# Mutating a minibinder against a hemerythrin HHE cation binding domain protein

The target is a hemerythrin HHE cation binding domain protein from Myxococcota.

Target sequence: MDTIYDALKQDHRELEELMTKLVETEGDSEERAKLFEDFSELLEKHSHAEERAFYSKVLARPETRGKTAHGVKEHCEAAELLDELKETERSSPGWLHKMKKLREDVKHHIDEEENELFPKAKTVLSAEQAQQIGNSFKKEKRVEDAG

Starting binder sequence: SSEEEIKEIVKEAEKRVEEIKKKLGLKLDSTQMKAAIVSMGIIILTEMGKNDLALRLLRKYIKAQ

Predicted structure:
Amino acid sequence: MDTIYDALKQDHRELEELMTKLVETEGDSEERAKLFEDFSELLEKHSHAEERAFYSKVLARPETRGKTAHGVKEHCEAAELLDELKETERSSPGWLHKMKKLREDVKHHIDEEENELFPKAKTVLSAEQAQQIGNSFKKEKRVEDAG
Amino acid sequence: SSEEEIKEIVKEAEKRVEEIKKKLGLKLDSTQMKAAIVSMGIIILTEMGKNDLALRLLRKYIKAQ
């Protein structure tokens, strides 16, 4: 992982894989429960570390401020849906419906980051700064594991 | 405290937004004023190198909507 963009994209691919598997599970299976636990943990750690390591830096720049603020709003919305999923019976049709909605929202968020925010961020961050932020991101994710 | 510091920055941000509004002859409703003040507060905090507080102010604004 050389830059923040590489580190975030790696998480994005893992999140996408987990979500695809999740919407194909049935009922309150052990598979659904384990995949949801893995997905929930990754999404929360990813979003928290992203805000602290990356968004905090690019929020400071006018070129990236608007897209960063929009990203924080999407993190809040995803967190609310995730919390609702945690309180919904995994066997219910409502659970799957909400999980599909969360998947659509997270995919949209990922697309906006990779196609709009990252190109803008590259105009205001050097490659060295992007590497330093990538290291901070990995460190922030490890703090979440310990805490 | 962080909350007290954010309140002080929001007061300074409001002052700057009022000065700009007056200079440019702008008419802003209460929603537009709140958005402008929060945006200015974020700018001030980032200029001070207090990026974590800027993010905290942003999250507070989002949750209040």

Every structure and effect described here is a computed prediction, with no binding measurements behind it.

## Step 1: T46->K and L58->Y

In the starting binder, our first reference, T46 on helix 2 rests against target A60, and L58 on helix 3 meets target L59, A69 and V72. Mutating both is predicted to be strongly deleterious. No reliable binding mode emerges, perhaps because the larger side chains crowd these nonpolar contacts.

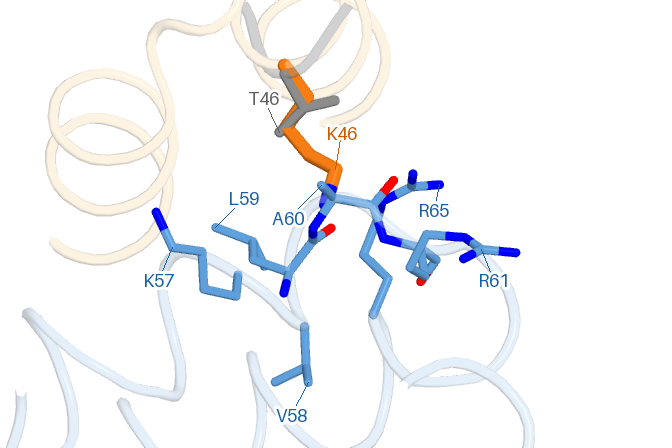
T46->K overlaid on the reference pose near target L59, A60 and R65, with the old side chain gray, the new one orange and target residues blue. The close-ups each come from a single predicted structure, whose polar contacts are dashed; only those that persist from model to model count as bonds in the text.

## Step 2: N51->D and L58->V

Binder N51 hydrogen-bonds to the backbone of target S56, while L58 lies against target L59, A69 and V72. Predicted binding is greatly reduced, and the binder cannot be placed with confidence. Aspartate lacks asparagine's hydrogen-bond donor and valine has less reach than leucine; either could matter.

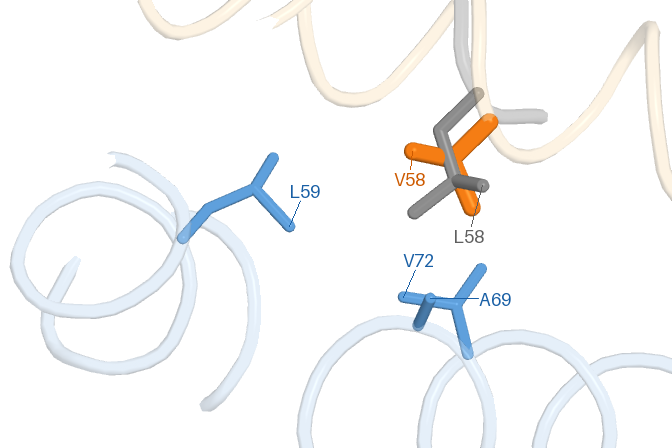
L58->V beside target L59, A69 and V72.

## Step 3: I42->L and A54->L

Binder I42 leans on target L59, which A54 only grazes. The pair is predicted to be highly deleterious. With no dependable model of the complex, crowding around target L59 is only a guess.

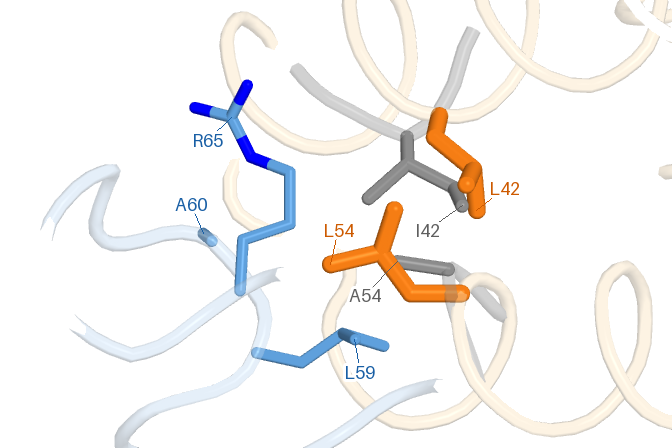
I42->L and A54->L near target L59, A60 and R65.

## Step 4: I42->V and D52->F

Binder I42 contacts target L59, and D52 brushes target R52 and S56. These mutations are predicted to be beneficial, and the variant becomes the reference.

V42 retains the contact with target L59, while F52 lies against target R52 and S56. Binder R59 trades target V72 for C76, and binder L55 leaves target E51. An aromatic ring can cover an arginine side chain, a plausible source of the gain, although this step cannot separate the two mutations.

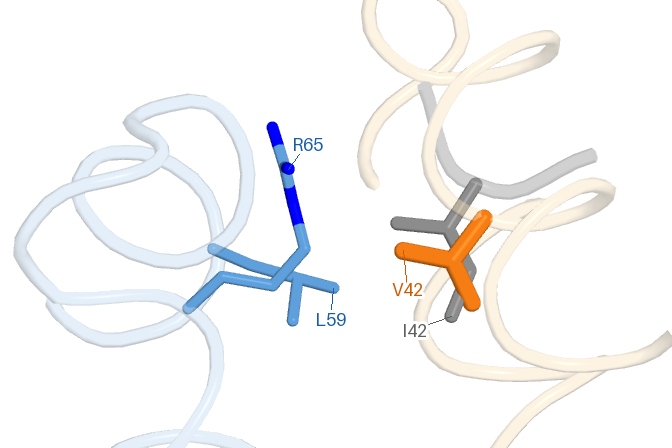
I42->V beside target L59 and R65.

## Step 5: L24->K and F52->D

Binder L24, on helix 1, has no lasting target contact, whereas F52 covers target R52 and S56. Predicted binding is sharply reduced. K24 stays off the interface and D52 only skims target S56. Losing the ring is the likely cost, though lysine might also disturb the binder's fold.

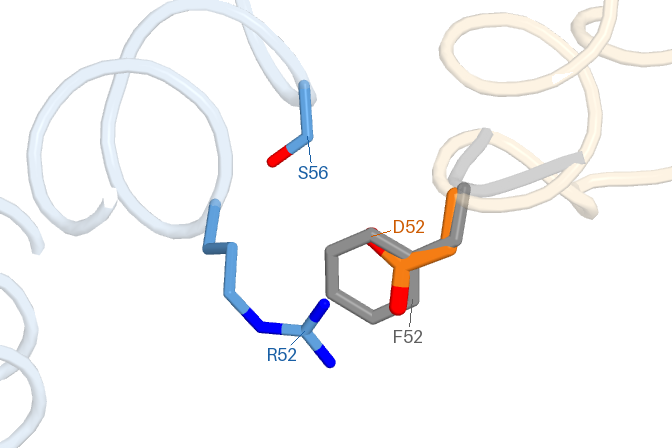
F52->D beside target R52 and S56.

## Step 6: V42->I and T46->L

In the reference, V42 touches target L59, and T46 touches target L59 and A60. The prediction is strongly deleterious. L46 keeps both partners and reaches target R65, but I42 loses steady contact and binder I43 separates from target R65. The larger leucine may displace its neighbors from the surface.

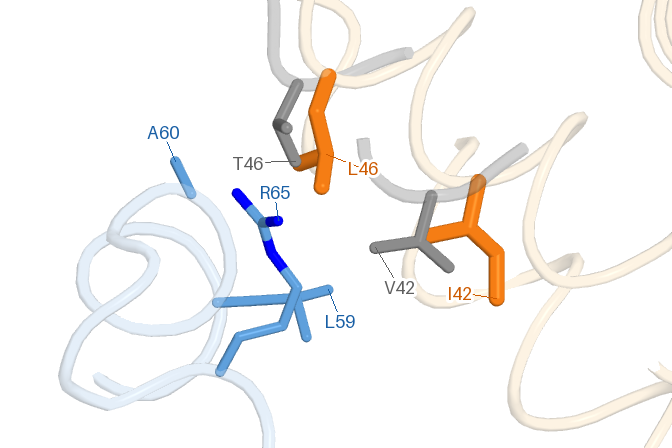
T46->L and V42->I near target L59, A60 and R65.

## Step 7: N51->L and F52->D

Both binder residues contact target S56, with N51 bonding to its backbone and F52 also covering target R52. Predicted binding is much reduced. No trustworthy pose results, plausibly because the hydrogen-bonding amide and the ring disappear together.

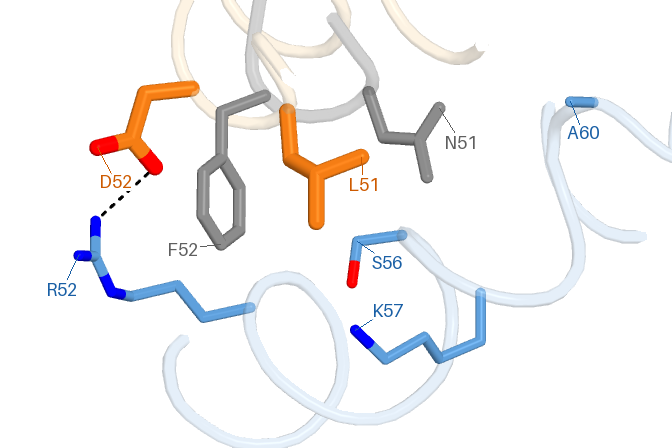
N51->L and F52->D near target R52, S56 and A60.

## Step 8: S39->M and K60->S

Neither S39 on binder helix 2 nor K60 on helix 3 touches the target consistently. Predicted binding is improved, and both mutations join V42 and F52 in the reference.

M39 reaches target R65 and A69, while S60 remains out of contact. Methionine's long, flexible side chain probably extends the nonpolar interface, although an indirect contribution from S60 cannot be excluded.

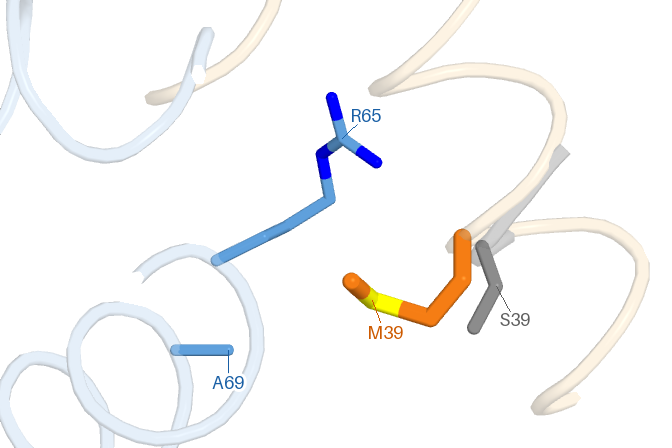
S39->M beside target R65 and A69.

## Step 9: M39->L and I43->V

Binder M39 spans target R65 and A69, and I43 also rests on target R65. The combination is predicted to be deleterious. Both replacements still meet target R65, but L39 misses target A69, suggesting that shorter side chains cover this patch less well.

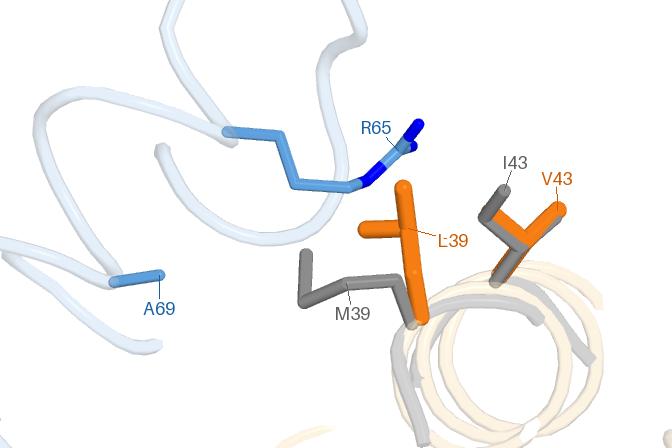
M39->L and I43->V near target R65 and A69.

## Step 10: N51->S and R59->E

Binder N51 bonds to the backbone of target S56, and binder R59 forms a salt bridge with target E51. Here predicted binding is severely reduced. The binder adopts another pose, with S51 against target C76 and E59 lacking a stable partner. Both polar anchors are gone, and repulsion from target E51 may encourage the move.

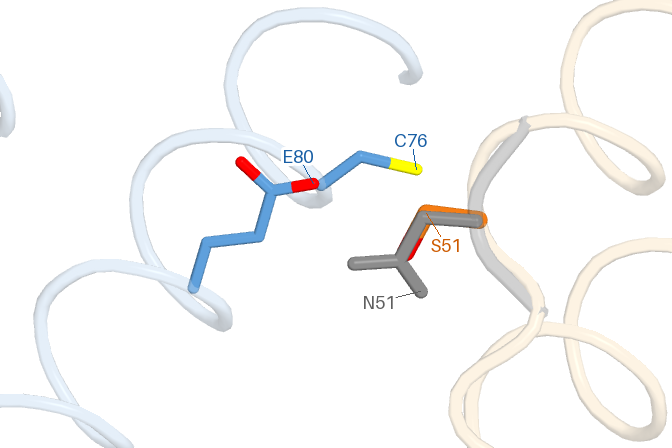
N51->S near target C76 and E80, with the reference binder superposed on the variant's pose.

## Step 11: V42->H and A54->V

Binder V42 sits against target L59, and A54 touches it lightly. This pair is predicted to be very deleterious. In an altered pose, H42 hydrogen-bonds to target E51 and contacts target R52, while V54 finds no steady partner. A polar ring or added bulk may fit poorly beside target L59.

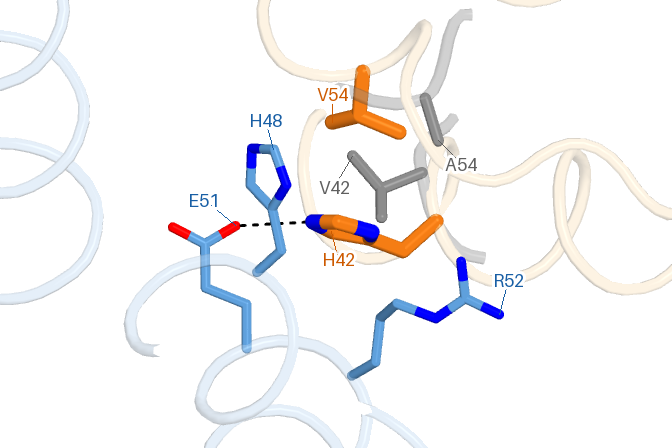
V42->H and A54->V near target H48, E51 and R52, with the reference binder superposed on the variant's pose.

## Step 12: T46->L and F52->D

Binder T46 meets target L59 and A60, and F52 meets target R52 and S56. Predicted binding is greatly reduced. L46 keeps threonine's partners, D52 forms a salt bridge with target R52, and binder L58 gains target L59, but M39 loses target A69. The new charge pair evidently cannot offset the combined changes, perhaps because exposed salt bridges compete with water.

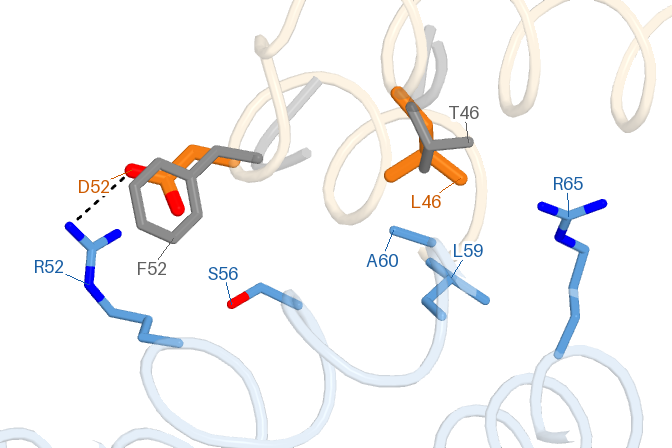
T46->L and F52->D near target R52, S56, L59 and A60.

## Step 13: T46->S and A54->L

Binder T46 lies on target L59 and A60, with A54 at the fringe of target L59. The mutations are predicted to be strongly deleterious, leaving the binder's placement uncertain. Serine removes a methyl group that may help packing, while leucine could overfill position 54, as it may have in step 3.

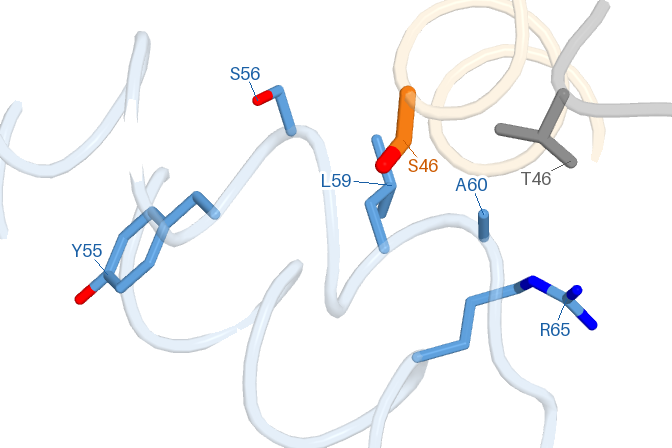
T46->S overlaid on the reference pose near target S56, L59 and A60.

## Step 14: T46->S and F52->Y

Binder T46 contacts target L59 and A60, while F52 covers target R52 and S56. Although both mutations are conservative, predicted binding is much reduced.

S46 only brushes target A60, and Y52 retains just target R52. Binder L58 gains target L59, but M39 loses target A69 and N51 loses its backbone hydrogen bond. Removing a methyl and adding a hydroxyl may be enough to unsettle a close fit.

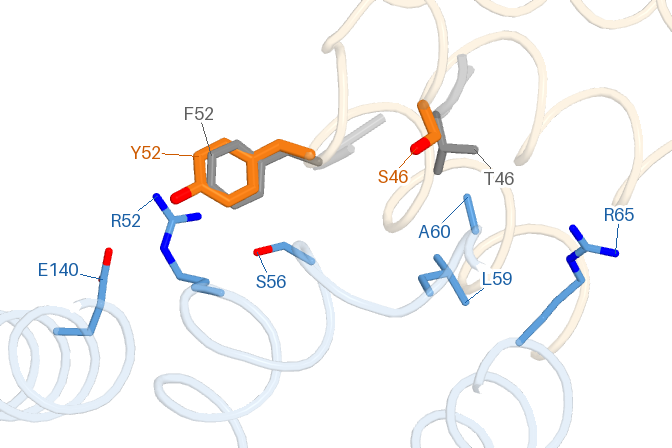
F52->Y and T46->S near target R52, S56, L59 and A60.

## Step 15: N51->E and R59->I

Binder N51 provides the hydrogen bond to target S56, and binder R59 the salt bridge to target E51. Replacing them is predicted to be deleterious. The new glutamate touches target S56 without that bond, and I59 merely grazes target E51 and V72. Binder K63 gains a contact with target C76, apparently too little to replace the polar interactions.

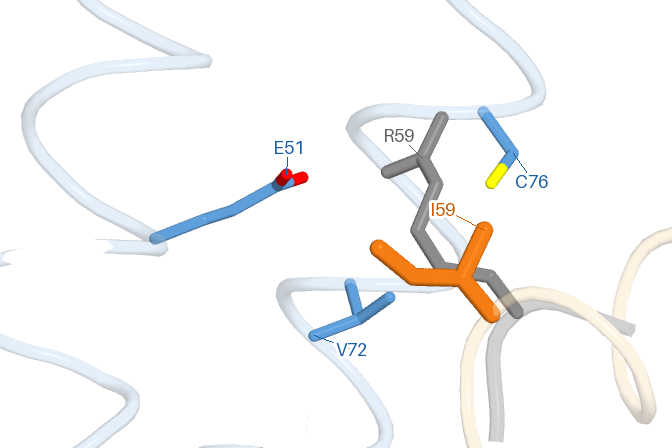
R59->I near target E51, V72 and C76.

## Step 16: K15->D and V42->I

Binder K15, on helix 1, makes no regular target contact, and V42 rests on target L59. The predicted effect is roughly neutral, so the reference stays.

D15 remains off the interface and I42 touches target L59, although binder M39 loses target A69 and T46 loses target L59. Isoleucine thus seems tolerated, which points toward F52 for the gain in step 4 and L46 for the loss in step 6.

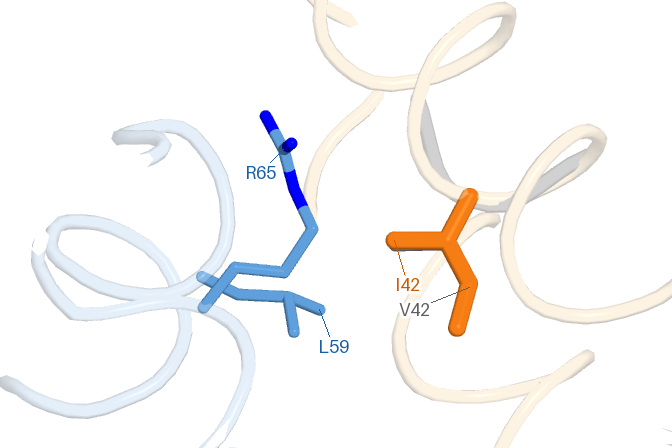
V42->I beside target L59 and R65.

## Step 17: V42->R and K63->I

Binder V42 contacts target L59, while K63 lies at the edge of target C76. Predicted binding is sharply reduced. The pose changes, with R42 hydrogen-bonding to target H48 and forming a salt bridge with target E51; I63 only skims target C76. A long, charged side chain probably suits the site beside target L59 poorly.

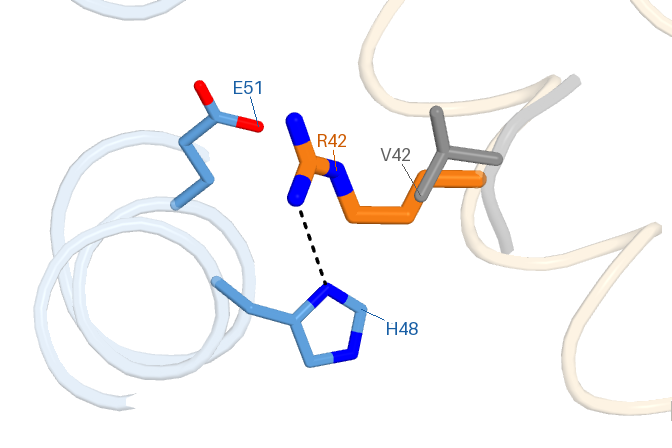
V42->R near target H48 and E51, with the reference binder superposed on the variant's pose.

## Step 18: F52->Y and L58->E

Binder F52 covers target R52 and S56, and L58 sits against target A69 and V72. The pair is predicted to be highly deleterious, and no convincing complex forms. Burying a carboxylate against nonpolar residues is likely costly, and tyrosine may add to the penalty.

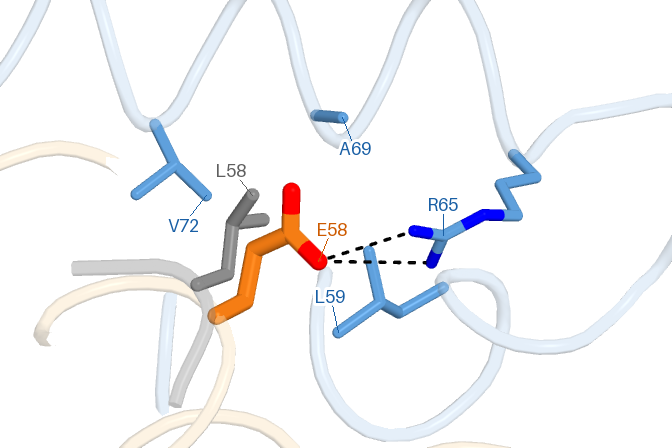
L58->E near target L59, A69 and V72.

## Step 19: M39->L and F52->D

Binder M39 reaches target R65 and A69, and F52 lies across target R52 and S56. Predicted binding is greatly reduced. L39 keeps only a faint contact with target R65, and D52 with target S56. Binder T46 also loses target L59, and binder L55 loses target S56. Weaker packing at two separate patches probably loosens the residues between them.

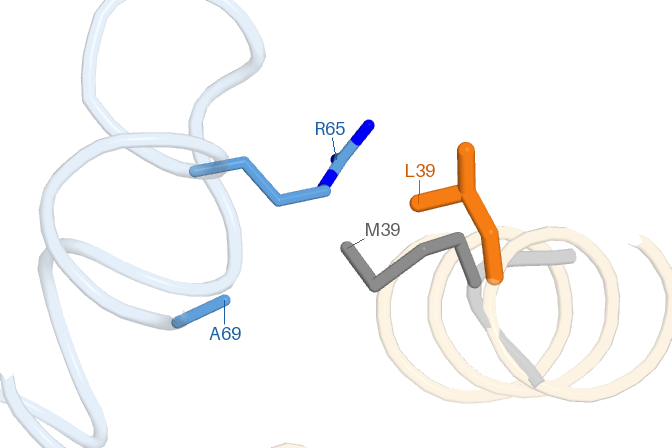
M39->L beside target R65 and A69.

## What this target wants from a binder

The best design is the reference from step 8, carrying S39->M, I42->V, D52->F and K60->S. Its interface is modelled with confidence, and its predicted binding is greatly improved over the start.

Final binder sequence: SSEEEIKEIVKEAEKRVEEIKKKLGLKLDSTQMKAAIVMMGVIILTEMGKNFLALRLLRSYIKAQ

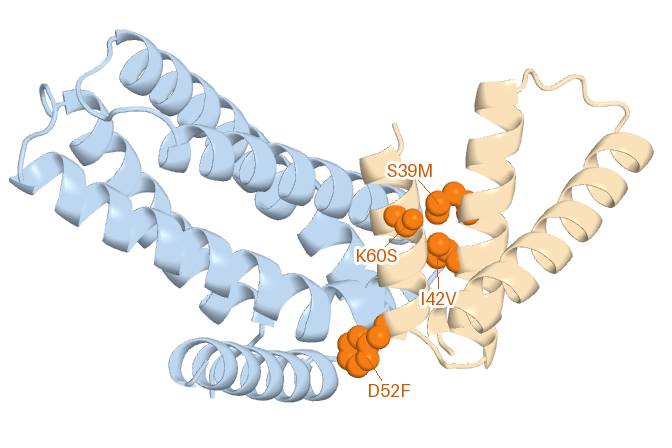
The final complex, with the target pale blue, the binder pale orange and side chains that differ from the start as orange spheres.

The predictions favor closely fitted, largely nonpolar packing against the target's helices. On binder helix 2, that means a long methionine at 39 for target R65 and A69, valine or isoleucine at 42 for target L59, isoleucine at 43 for target R65, and a compact threonine at 46 for target L59 and A60.

On helix 3, they favor phenylalanine at 52 over target R52 and S56, leucine at 58 against target A69 and V72, and a small alanine at 54. Two polar anchors accompany this packing: binder N51 bonds to the backbone of target S56, and binder R59 pairs with target E51. Binder L55 (against target S56 and L59) and I62 (against target V72, K73 and C76) complete the interface, but neither is tested by mutation.

The predictions disfavor added bulk at binder positions 46 and 54, serine at 46, histidine or arginine at 42, aspartate or tyrosine at 52, shorter side chains at 39 and 43, and replacement of L58 or the polar anchors. Because all mutations come in pairs, each of these preferences is an inference.